Researcher: The target is the divalent cation tolerance protein from Cohaesibacter.

Target sequence: MDNKFDAECLFVYGTCPDAEVGKAIARALLDARLVACVNLLPGMISLFRWDGKVEEAAEVAFIAKTSKSRMPAVKALFEKHHPYEEPALIALPVADGLPGFLSWVISETADPSPDAG

Starting antibody Fv, with heavy (H:) and light (L:) chains each numbered sequentially: VH: DVQLQESGPSLVKPSQTLSLTCSVTGDLKGINYLSWIRKFPGNRLEYMGFVKYSGKTFYNPSLKSRISITRDTSKNQYYLDLNSVTTEDTATYYCANDLGDYWGQGTLVTVSA VL: DIVLTQSPATLSVTPGNSVSLSCRASQSVDGLLHWYQQKSHESPRLLIKYATNLESGIPSRFSGSGSGTDFTLSINSVETEDFGMYFCQQLYSTSETFGGGTKLEIK

Predicted complex (target, then binder):
Amino acid sequence: MDNKFDAECLFVYGTCPDAEVGKAIARALLDARLVACVNLLPGMISLFRWDGKVEEAAEVAFIAKTSKSRMPAVKALFEKHHPYEEPALIALPVADGLPGFLSWVISETADPSPDAG
Amino acid sequence: DVQLQESGPSLVKPSQTLSLTCSVTGDLKGINYLSWIRKFPGNRLEYMGFVKYSGKTFYNPSLKSRISITRDTSKNQYYLDLNSVTTEDTATYYCANDLGDYWGQGTLVTVSA
Amino acid sequence: DIVLTQSPATLSVTPGNSVSLSCRASQSVDGLLHWYQQKSHESPRLLIKYATNLESGIPSRFSGSGSGTDFTLSINSVETEDFGMYFCQQLYSTSETFGGGTKLEIK
Repeated sequence: MDNKFDAECLFVYGTCPDAEVGKAIARALLDARLVACVNLLPGMISLFRWDGKVEEAAEVAFIAKTSKSRMPAVKALFEKHHPYEEPALIALPVADGLPGFLSWVISETADPSPDAG
Repeated sequence: DVQLQESGPSLVKPSQTLSLTCSVTGDLKGINYLSWIRKFPGNRLEYMGFVKYSGKTFYNPSLKSRISITRDTSKNQYYLDLNSVTTEDTATYYCANDLGDYWGQGTLVTVSA
Repeated sequence: DIVLTQSPATLSVTPGNSVSLSCRASQSVDGLLHWYQQKSHESPRLLIKYATNLESGIPSRFSGSGSGTDFTLSINSVETEDFGMYFCQQLYSTSETFGGGTKLEIK
């Protein structure tokens, strides 16, 4: 009954200024085997307080699926490749999911080694 | 493809400022930051720092207040300034893209009286 | 700073034999480690990105393995064009660092 993989999986949410930035970051994370997949959702309108004012921007939502053990490296690479000074990136624990999908996420984000590659 | 090329003086006197330019041509998509790296005599590489497209920088702490990395987006050029140089700053200087798959040809800068 | 220690400093090999070059990090860099080749009077050439990914255009006799703190670059059946310097680079920290290099030379 319990899905042994959901305790290790993370749903990662972030934002990007546009799809080109989002694709570049997604490619870096995928190449490093730090995420199993990335979804980029255009058409997002961001509203936020900055320097005492409410600002509005068109942005792209960035969604990735990964494992808990990879998250420190995900944060490092995302921040480094992100153009913002304070980019948004948060991780949500996965409460449940299709066992085959969750096991695939863990498999794709296993430590880079000859046996995992 | 992306092409990077360093330019600037090959000889700089001690206590002066070393100034180099990295010119970038070709497909600029996906370059989120540009790095400066130098290679000393004896084949030791030192990462000097980067500048993001936004203008945000990181500098190697060993270079602290001596280094400045800037860019001009209208010219697709990136600049390195290293103040108060000594003979210990003699090196081949490179610029490289964020992925590390494109490097300039390198420019040897000698610091000598 | 994250220190990368490469060993051996020099490796003498007869062409046709296989070799392994070591890069050890002072703390975990996960898989955020690149390998470069640099020949005399040339710029560094990216061989392996993110510990294991062979860069496009690099011969398949090159391979990378490892994660965390211990990394290996392997060259199967070394060719004369492979002689030169090899460096590892970590990109985990904003304060990126390079290893001291391994010189691969003809025995």

Modeller: All the structures and binding outcomes here are computed from models of the complex, not measured.

Researcher: Would you expect histidine in place of L:Tyr50 to help this binder engage the target?

Modeller: No, it should hinder engagement severely. In CDR-L2, the tyrosine rests against the target's helical Asp31, Ala32 and Leu77. With histidine, the complex has no reliable predicted arrangement. The smaller, more polar ring may be a poor cover for the alanine and leucine.

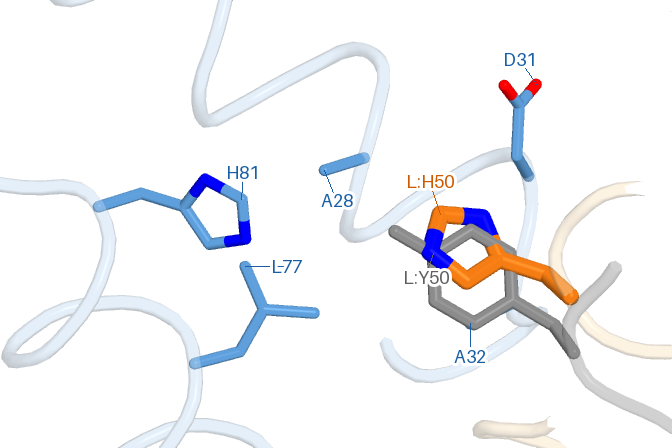
Histidine in place of L:Tyr50 near target Asp31, Ala32 and Leu77, with the old side chain gray, the new one orange and target residues blue. The close-ups each come from a single predicted structure, whose polar contacts are dashed; the description keeps to bonds found in a majority of the models.

Researcher: What is the expected outcome of serine in place of H:Asp98, relative to the parent sequence?

Modeller: Binding is likely comparable. This CDR-H3 aspartate packs against target His81, which serine only grazes. Elsewhere, target Lys80 gains a hydrogen bond to the L:Leu91 backbone and loses its packing with L:Glu96. The aspartate seems to contribute little, and the parent sequence stays.

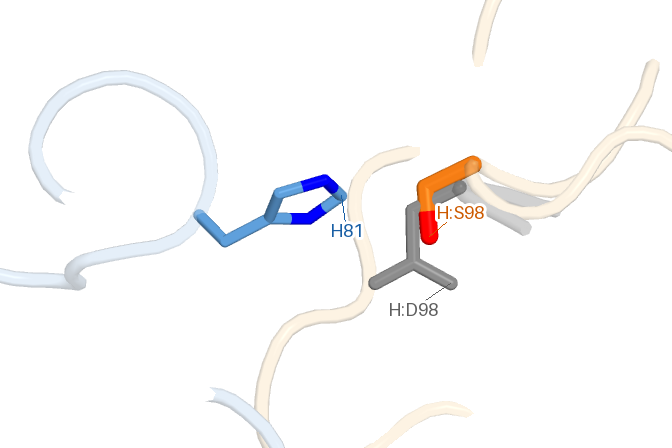
Serine in place of H:Asp98, beside target His81.

Researcher: How does arginine in place of L:Glu96 change affinity?

Modeller: It probably lowers it sharply. The glutamate, in CDR-L3, packs against target Lys80 and forms a salt bridge with it. The variant cannot be placed on the target with confidence, plausibly because an attractive charge pair becomes a repulsive one.

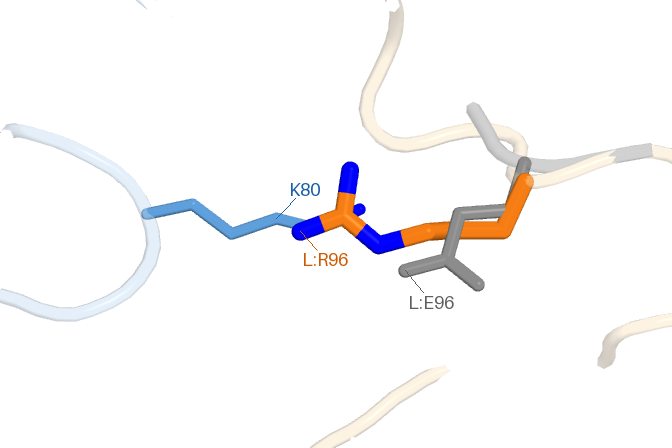
Arginine in place of L:Glu96 near target Lys80, with the variant laid onto the parent's pose.

Researcher: So if I introduce arginine in place of L:Tyr50, does binding go down?

Modeller: Yes, it is predicted to drop steeply. No dependable pose emerges to replace the ring's contacts with target Asp31, Ala32 and Leu77. Arginine could in principle pair with that aspartate, but a flexible, charged side chain apparently suits the nonpolar neighbours badly.

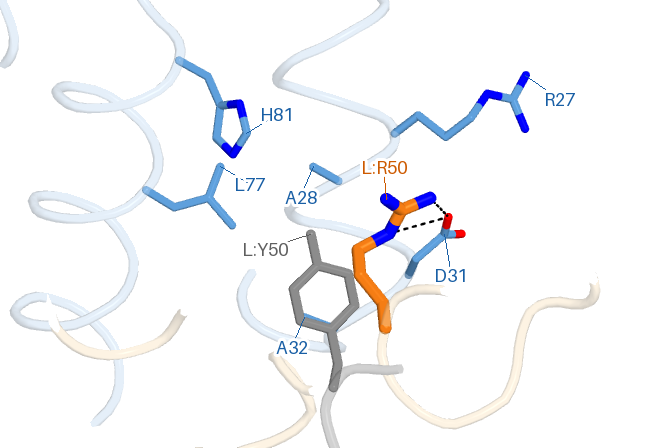
Arginine in place of L:Tyr50, with target Arg27, Asp31, Ala32 and Leu77.

Researcher: Would you expect isoleucine in place of H:Lys56 to help?

Modeller: Yes, it should help. The CDR-H2 lysine packs on Glu85 in a target loop, without a salt bridge. Isoleucine keeps that contact and adds target Tyr84, so nonpolar packing seems more useful here than charge. Target Lys80 also trades its packing on L:Glu96 for a hydrogen bond to the L:Leu91 backbone. This variant becomes the parent sequence.

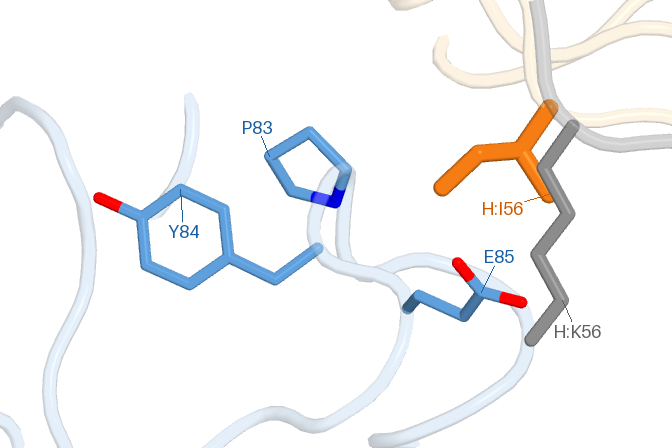
Isoleucine in place of H:Lys56, with target Pro83, Tyr84 and Glu85.

Researcher: Against that new parent, what do you expect from phenylalanine in place of L:Tyr50?

Modeller: Likely comparable binding. Tyrosine here contacts target Asp31 and Ala32, and phenylalanine covers both plus Leu77. H:Phe50 also picks up target Lys80, and H:Leu99 picks up target His81. Taken with histidine and arginine, this suggests that the six-membered aromatic ring matters and its hydroxyl is dispensable. Tyrosine is retained.

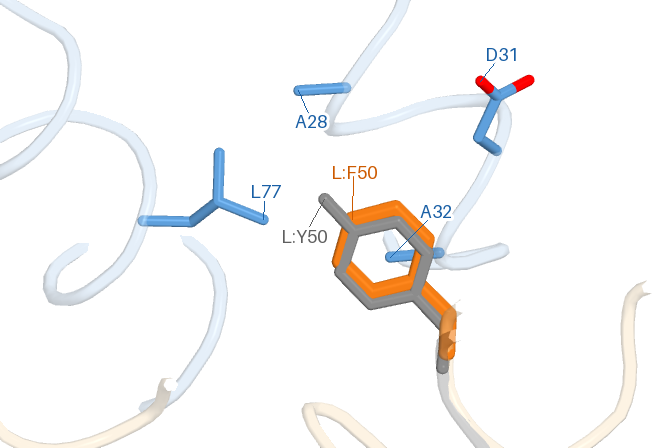
Phenylalanine in place of L:Tyr50, with target Asp31, Ala32 and Leu77.

Researcher: How does tyrosine in place of L:Thr52 affect affinity?

Modeller: It probably lowers it. The CDR-L2 threonine touches Pro112, near the target's C-terminus. Tyrosine keeps that contact while packing against and hydrogen bonding to target Asp111. These contacts do not explain the loss, a reminder that a fuller interface need not be a better one.

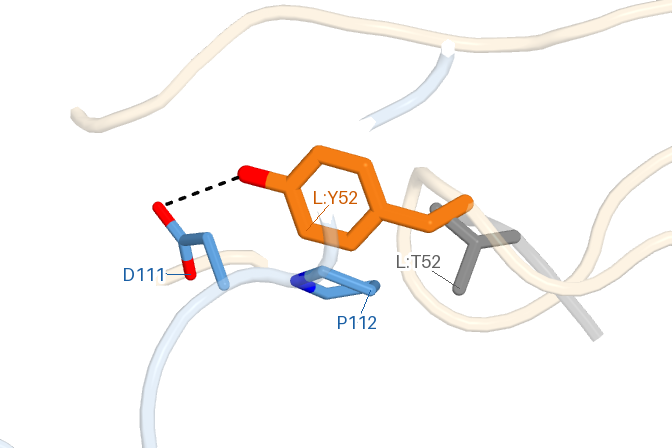
Tyrosine in place of L:Thr52, beside target Asp111 and Pro112.

Researcher: If I put glycine in place of H:Tyr33, does binding go down?

Modeller: Yes, a drop is predicted. This CDR-H1 ring lies against target Lys80 and His81, whereas glycine makes no lasting contact. The backbones of L:Leu91 and L:Ser93 also lose their hydrogen bonds to that lysine. H:Asp98 and H:Leu99 gain contacts with target His81, and H:Lys52 bonds to the target Tyr84 backbone, but these apparently cannot replace the ring.

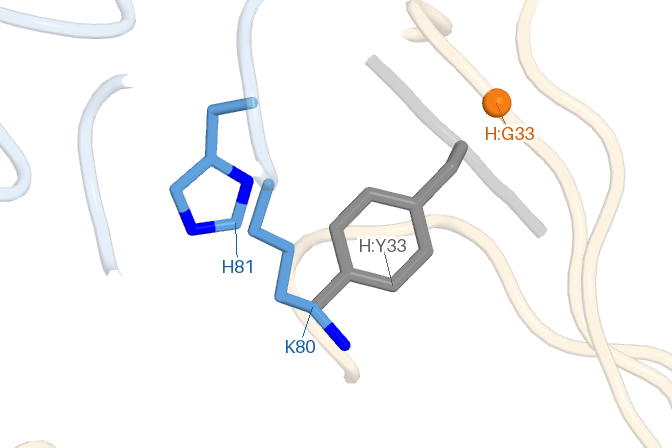
Glycine in place of H:Tyr33, with target Lys80 and His81.

Researcher: Would arginine in place of L:Tyr50 help now that the parent sequence carries H:Ile56?

Modeller: No, it should still hinder engagement severely. The ring that covers target Asp31 and Ala32 is gone, and the binder again finds no convincing placement. The heavy-chain improvement does not appear to relieve the need for it.

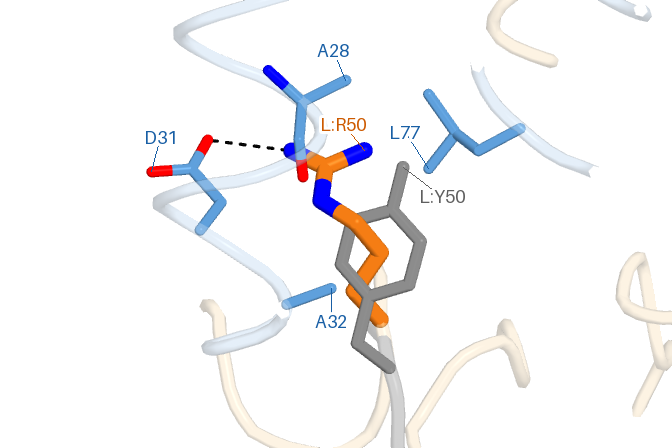
Arginine in place of L:Tyr50, with target Ala28, Asp31, Ala32 and Leu77.

Researcher: Give me the expected outcome of leucine in place of L:Asp30.

Modeller: Binding is likely much impaired. The CDR-L1 aspartate forms a salt bridge with target Arg70 and packs on Ala73, while leucine only brushes them. Although H:Phe50 gains contact with target Lys80, the L:Leu91 and L:Ser93 backbones lose their bonds to it, and the salt bridge from L:Lys49 to target Asp31 disappears. The aspartate may help position the whole light chain.

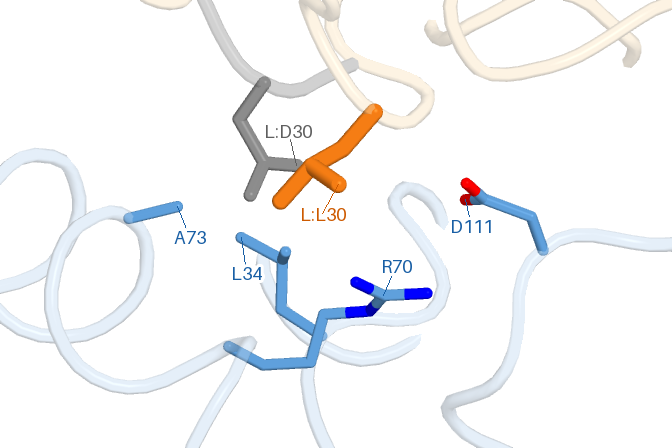
Leucine in place of L:Asp30, near target Arg70 and Ala73.

Researcher: What does asparagine in place of H:Asp98 do to affinity?

Modeller: It probably leaves it unchanged. Packing on target His81 gives way to a hydrogen bond with it. H:Tyr33 switches from packing on target Lys80 to bonding with its backbone, L:Leu91 packs on that lysine, and L:Tyr92 reaches target Ala76. As with serine, the negative charge looks unnecessary, but removing it brings no gain, so aspartate stays.

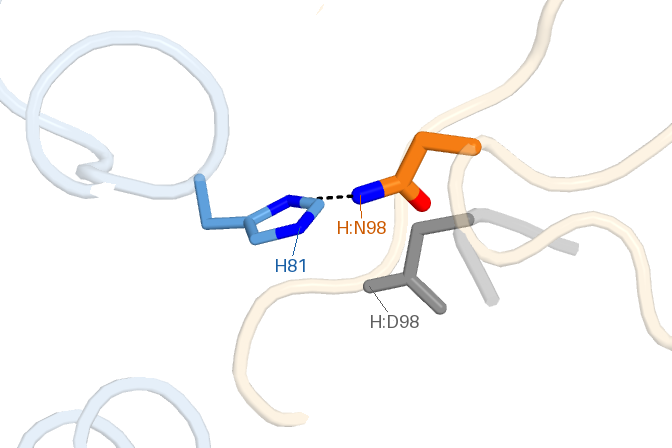
Asparagine in place of H:Asp98, beside target His81.

Researcher: So with aspartate in place of L:Tyr92, does binding go down?

Modeller: Yes, it is expected to fall sharply. The CDR-L3 tyrosine sits on Ala73 in a target helix, and the variant has no trustworthy bound pose. Alanine offers a carboxylate no partner, so covering it with a short, charged side chain is probably costly.

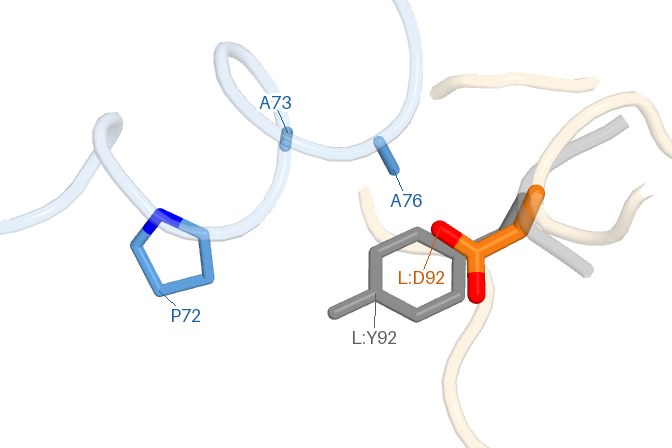
Aspartate in place of L:Tyr92, with target Pro72, Ala73 and Ala76.

Researcher: Would you expect it to help if I combine serine in place of H:Lys29, leucine in place of H:Asn32, lysine in place of H:Ile56 and serine in place of H:Asp98?

Modeller: No, together they should hinder engagement. In CDR-H1, position 29 only skims target Glu20 with either residue, while H:Leu32 keeps the asparagine's packing on target His81 but loses the hydrogen bonds to it. H:Lys56 gives up target Tyr84, and H:Ser98 hardly reaches target His81. Undoing the helpful isoleucine is a plausible cause, but this variant cannot separate the mutations. None is carried forward from it.

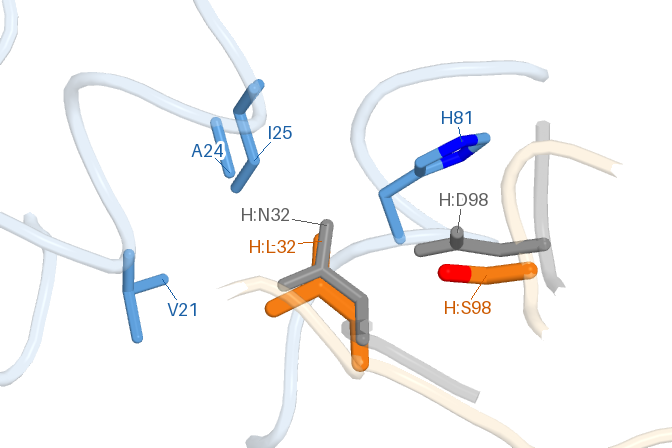
Leucine in place of H:Asn32 and serine in place of H:Asp98, with target Val21, Ala24, Ile25 and His81.

Researcher: How do you expect arginine in place of L:Gly31 to compare with the parent sequence?

Modeller: Binding is likely improved. The CDR-L1 glycine has no stable contact with the target. Arginine forms a salt bridge with target Asp111 and hydrogen bonds to the backbones of target Arg33, Thr109 and Ala110. It also packs on target Arg70 and lies close to the positive charges of both target arginines. Its long reach and multiple hydrogen bond donors seem to outweigh that repulsion. This becomes the parent sequence.

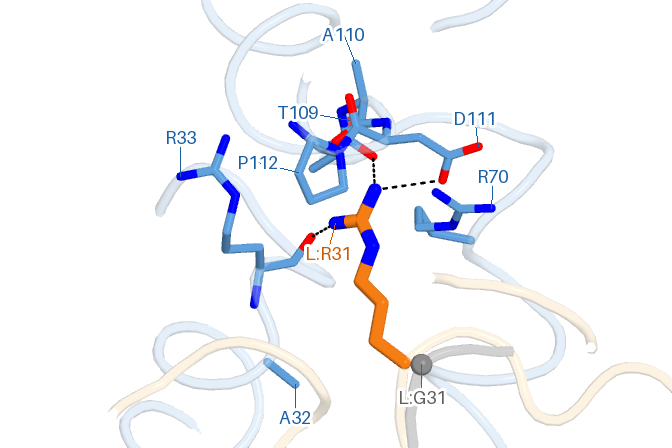
Arginine in place of L:Gly31, with target Arg33, Arg70, Thr109, Ala110 and Asp111.

Researcher: How does glutamate in place of H:Lys52 change affinity?

Modeller: It probably lowers it greatly. This CDR-H2 lysine packs on target Lys80 and hydrogen bonds to the backbones of target Glu79, Lys80 and His82, where a helix ends. Exposed carbonyls at such an end favor a positive donor, which glutamate cannot supply, and it keeps no consistent contact. Packing of H:Ser54 on target Pro83 and L:Arg31 on target Arg70 is also lost, along with the L:Lys49 salt bridge to target Asp31.

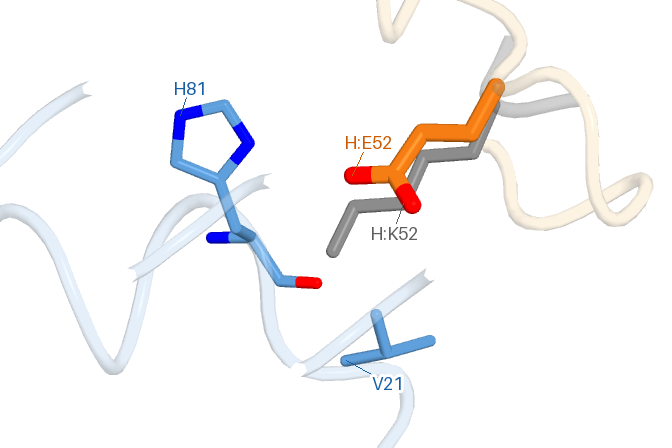
Glutamate in place of H:Lys52 near target Val21 and His81, with the old binder laid onto the new pose.

Researcher: If I introduce leucine in place of H:Ser54, does binding go down?

Modeller: No, it is predicted to hold steady. The CDR-H2 serine packs on target Pro83 and hydrogen bonds to its backbone. Leucine loses the bond but packs on both Pro83 and Tyr84 of the target. The exchange looks roughly even, and serine remains.

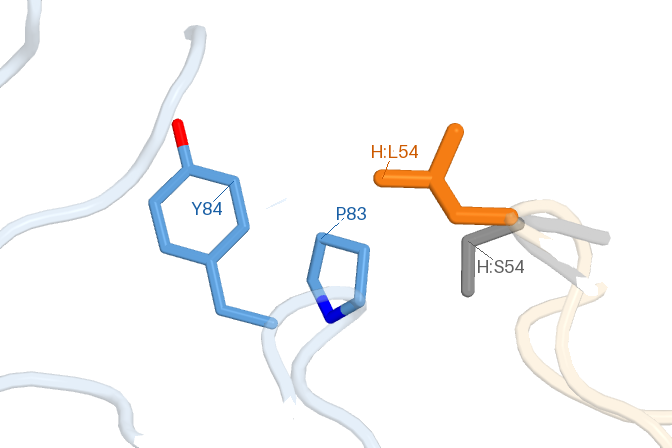
Leucine in place of H:Ser54, beside target Pro83 and Tyr84.

Researcher: Would you expect glutamate in place of H:Asp98 to help?

Modeller: No, predicted engagement seems unaffected. The longer acid makes only glancing contact with target His81, where aspartate packs against it. With serine, asparagine and glutamate all tolerated, this position appears indifferent among these polar residues. The parent sequence is unchanged.

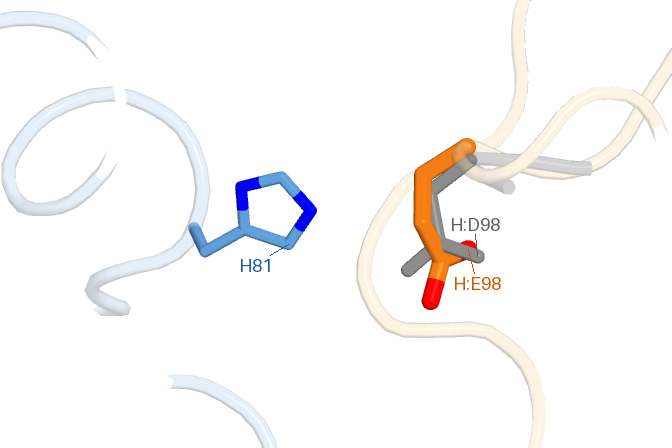
Glutamate in place of H:Asp98, beside target His81.

Researcher: What is the expected outcome of combining leucine in place of H:Asn32, valine in place of L:Leu91, phenylalanine in place of L:Tyr92 and lysine in place of L:Thr94?

Modeller: Binding is likely improved over the parent sequence. H:Leu32 packs on target Ala24 and His81, which asparagine only brushes in this parent. In CDR-L3, L:Val91 preserves the backbone hydrogen bond to target Lys80, and L:Phe92 spreads from target Ala73 onto Pro72 and Ala76. L:Lys94 forms a salt bridge with target Glu79 and packs on Lys80, which threonine scarcely reaches.

Elsewhere, H:Tyr33, H:Phe50 and H:Lys52 gain packing on target His81, Lys80 and His82 respectively, while H:Asp98 leaves target His81 and L:Lys49 loses its salt bridge. Broader nonpolar coverage and the new charge pair could both contribute, but no mutation can be credited alone. The whole set is kept.

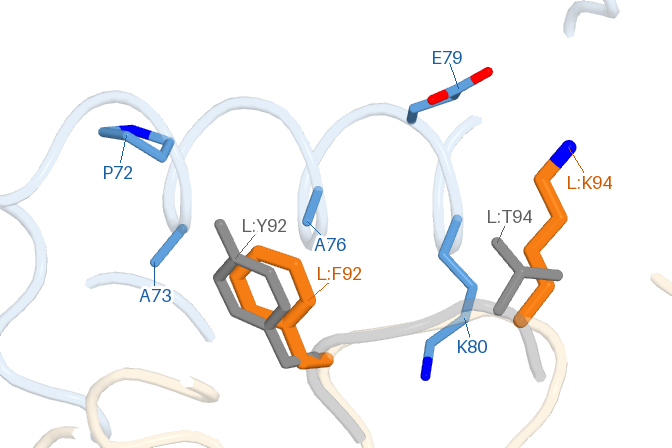
Phenylalanine in place of L:Tyr92 and lysine in place of L:Thr94, with target Pro72, Ala73, Ala76, Glu79 and Lys80.

Researcher: Which design comes out best overall?

Modeller: That variant, which carries H:Leu32, H:Ile56, L:Arg31, L:Val91, L:Phe92 and L:Lys94. It is predicted to bind far better than the starting antibody, and its interface is modelled with confidence.

Final sequence: VH: DVQLQESGPSLVKPSQTLSLTCSVTGDLKGILYLSWIRKFPGNRLEYMGFVKYSGITFYNPSLKSRISITRDTSKNQYYLDLNSVTTEDTATYYCANDLGDYWGQGTLVTVSA VL: DIVLTQSPATLSVTPGNSVSLSCRASQSVDRLLHWYQQKSHESPRLLIKYATNLESGIPSRFSGSGSGTDFTLSINSVETEDFGMYFCQQVFSKSETFGGGTKLEIK

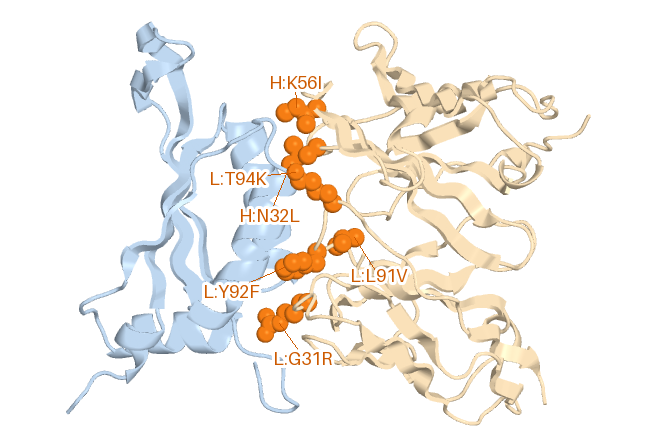
The final complex, with the target pale blue, the binder pale orange and side chains that differ from the start as orange spheres.

Researcher: What does this target want from a binder?

Modeller: The predictions favor a binder that grips the target helix running from Arg70 to His81. That means acids at L:30 and L:96 facing target Arg70 and Lys80, an aromatic ring at H:33 over target Lys80 and His81, and lysine at H:52 meeting the backbone at the helix end. Tyrosine or phenylalanine suits L:50, over target Asp31 and Ala32, and L:92, over target Ala73.

Around that core, the predictions favor isoleucine at H:56 against target Tyr84, and arginine at L:31 reaching target Asp111 and the nearby backbone. H:Leu32, L:Val91, L:Phe92 and L:Lys94 have support only as a group, while H:54 and H:98 tolerate the substitutions tried. The changes to avoid are reversing the charge at H:52 or L:96, removing the acid at L:30 or the ring at H:33, placing histidine or arginine at L:50 or aspartate at L:92, and enlarging L:52 to tyrosine.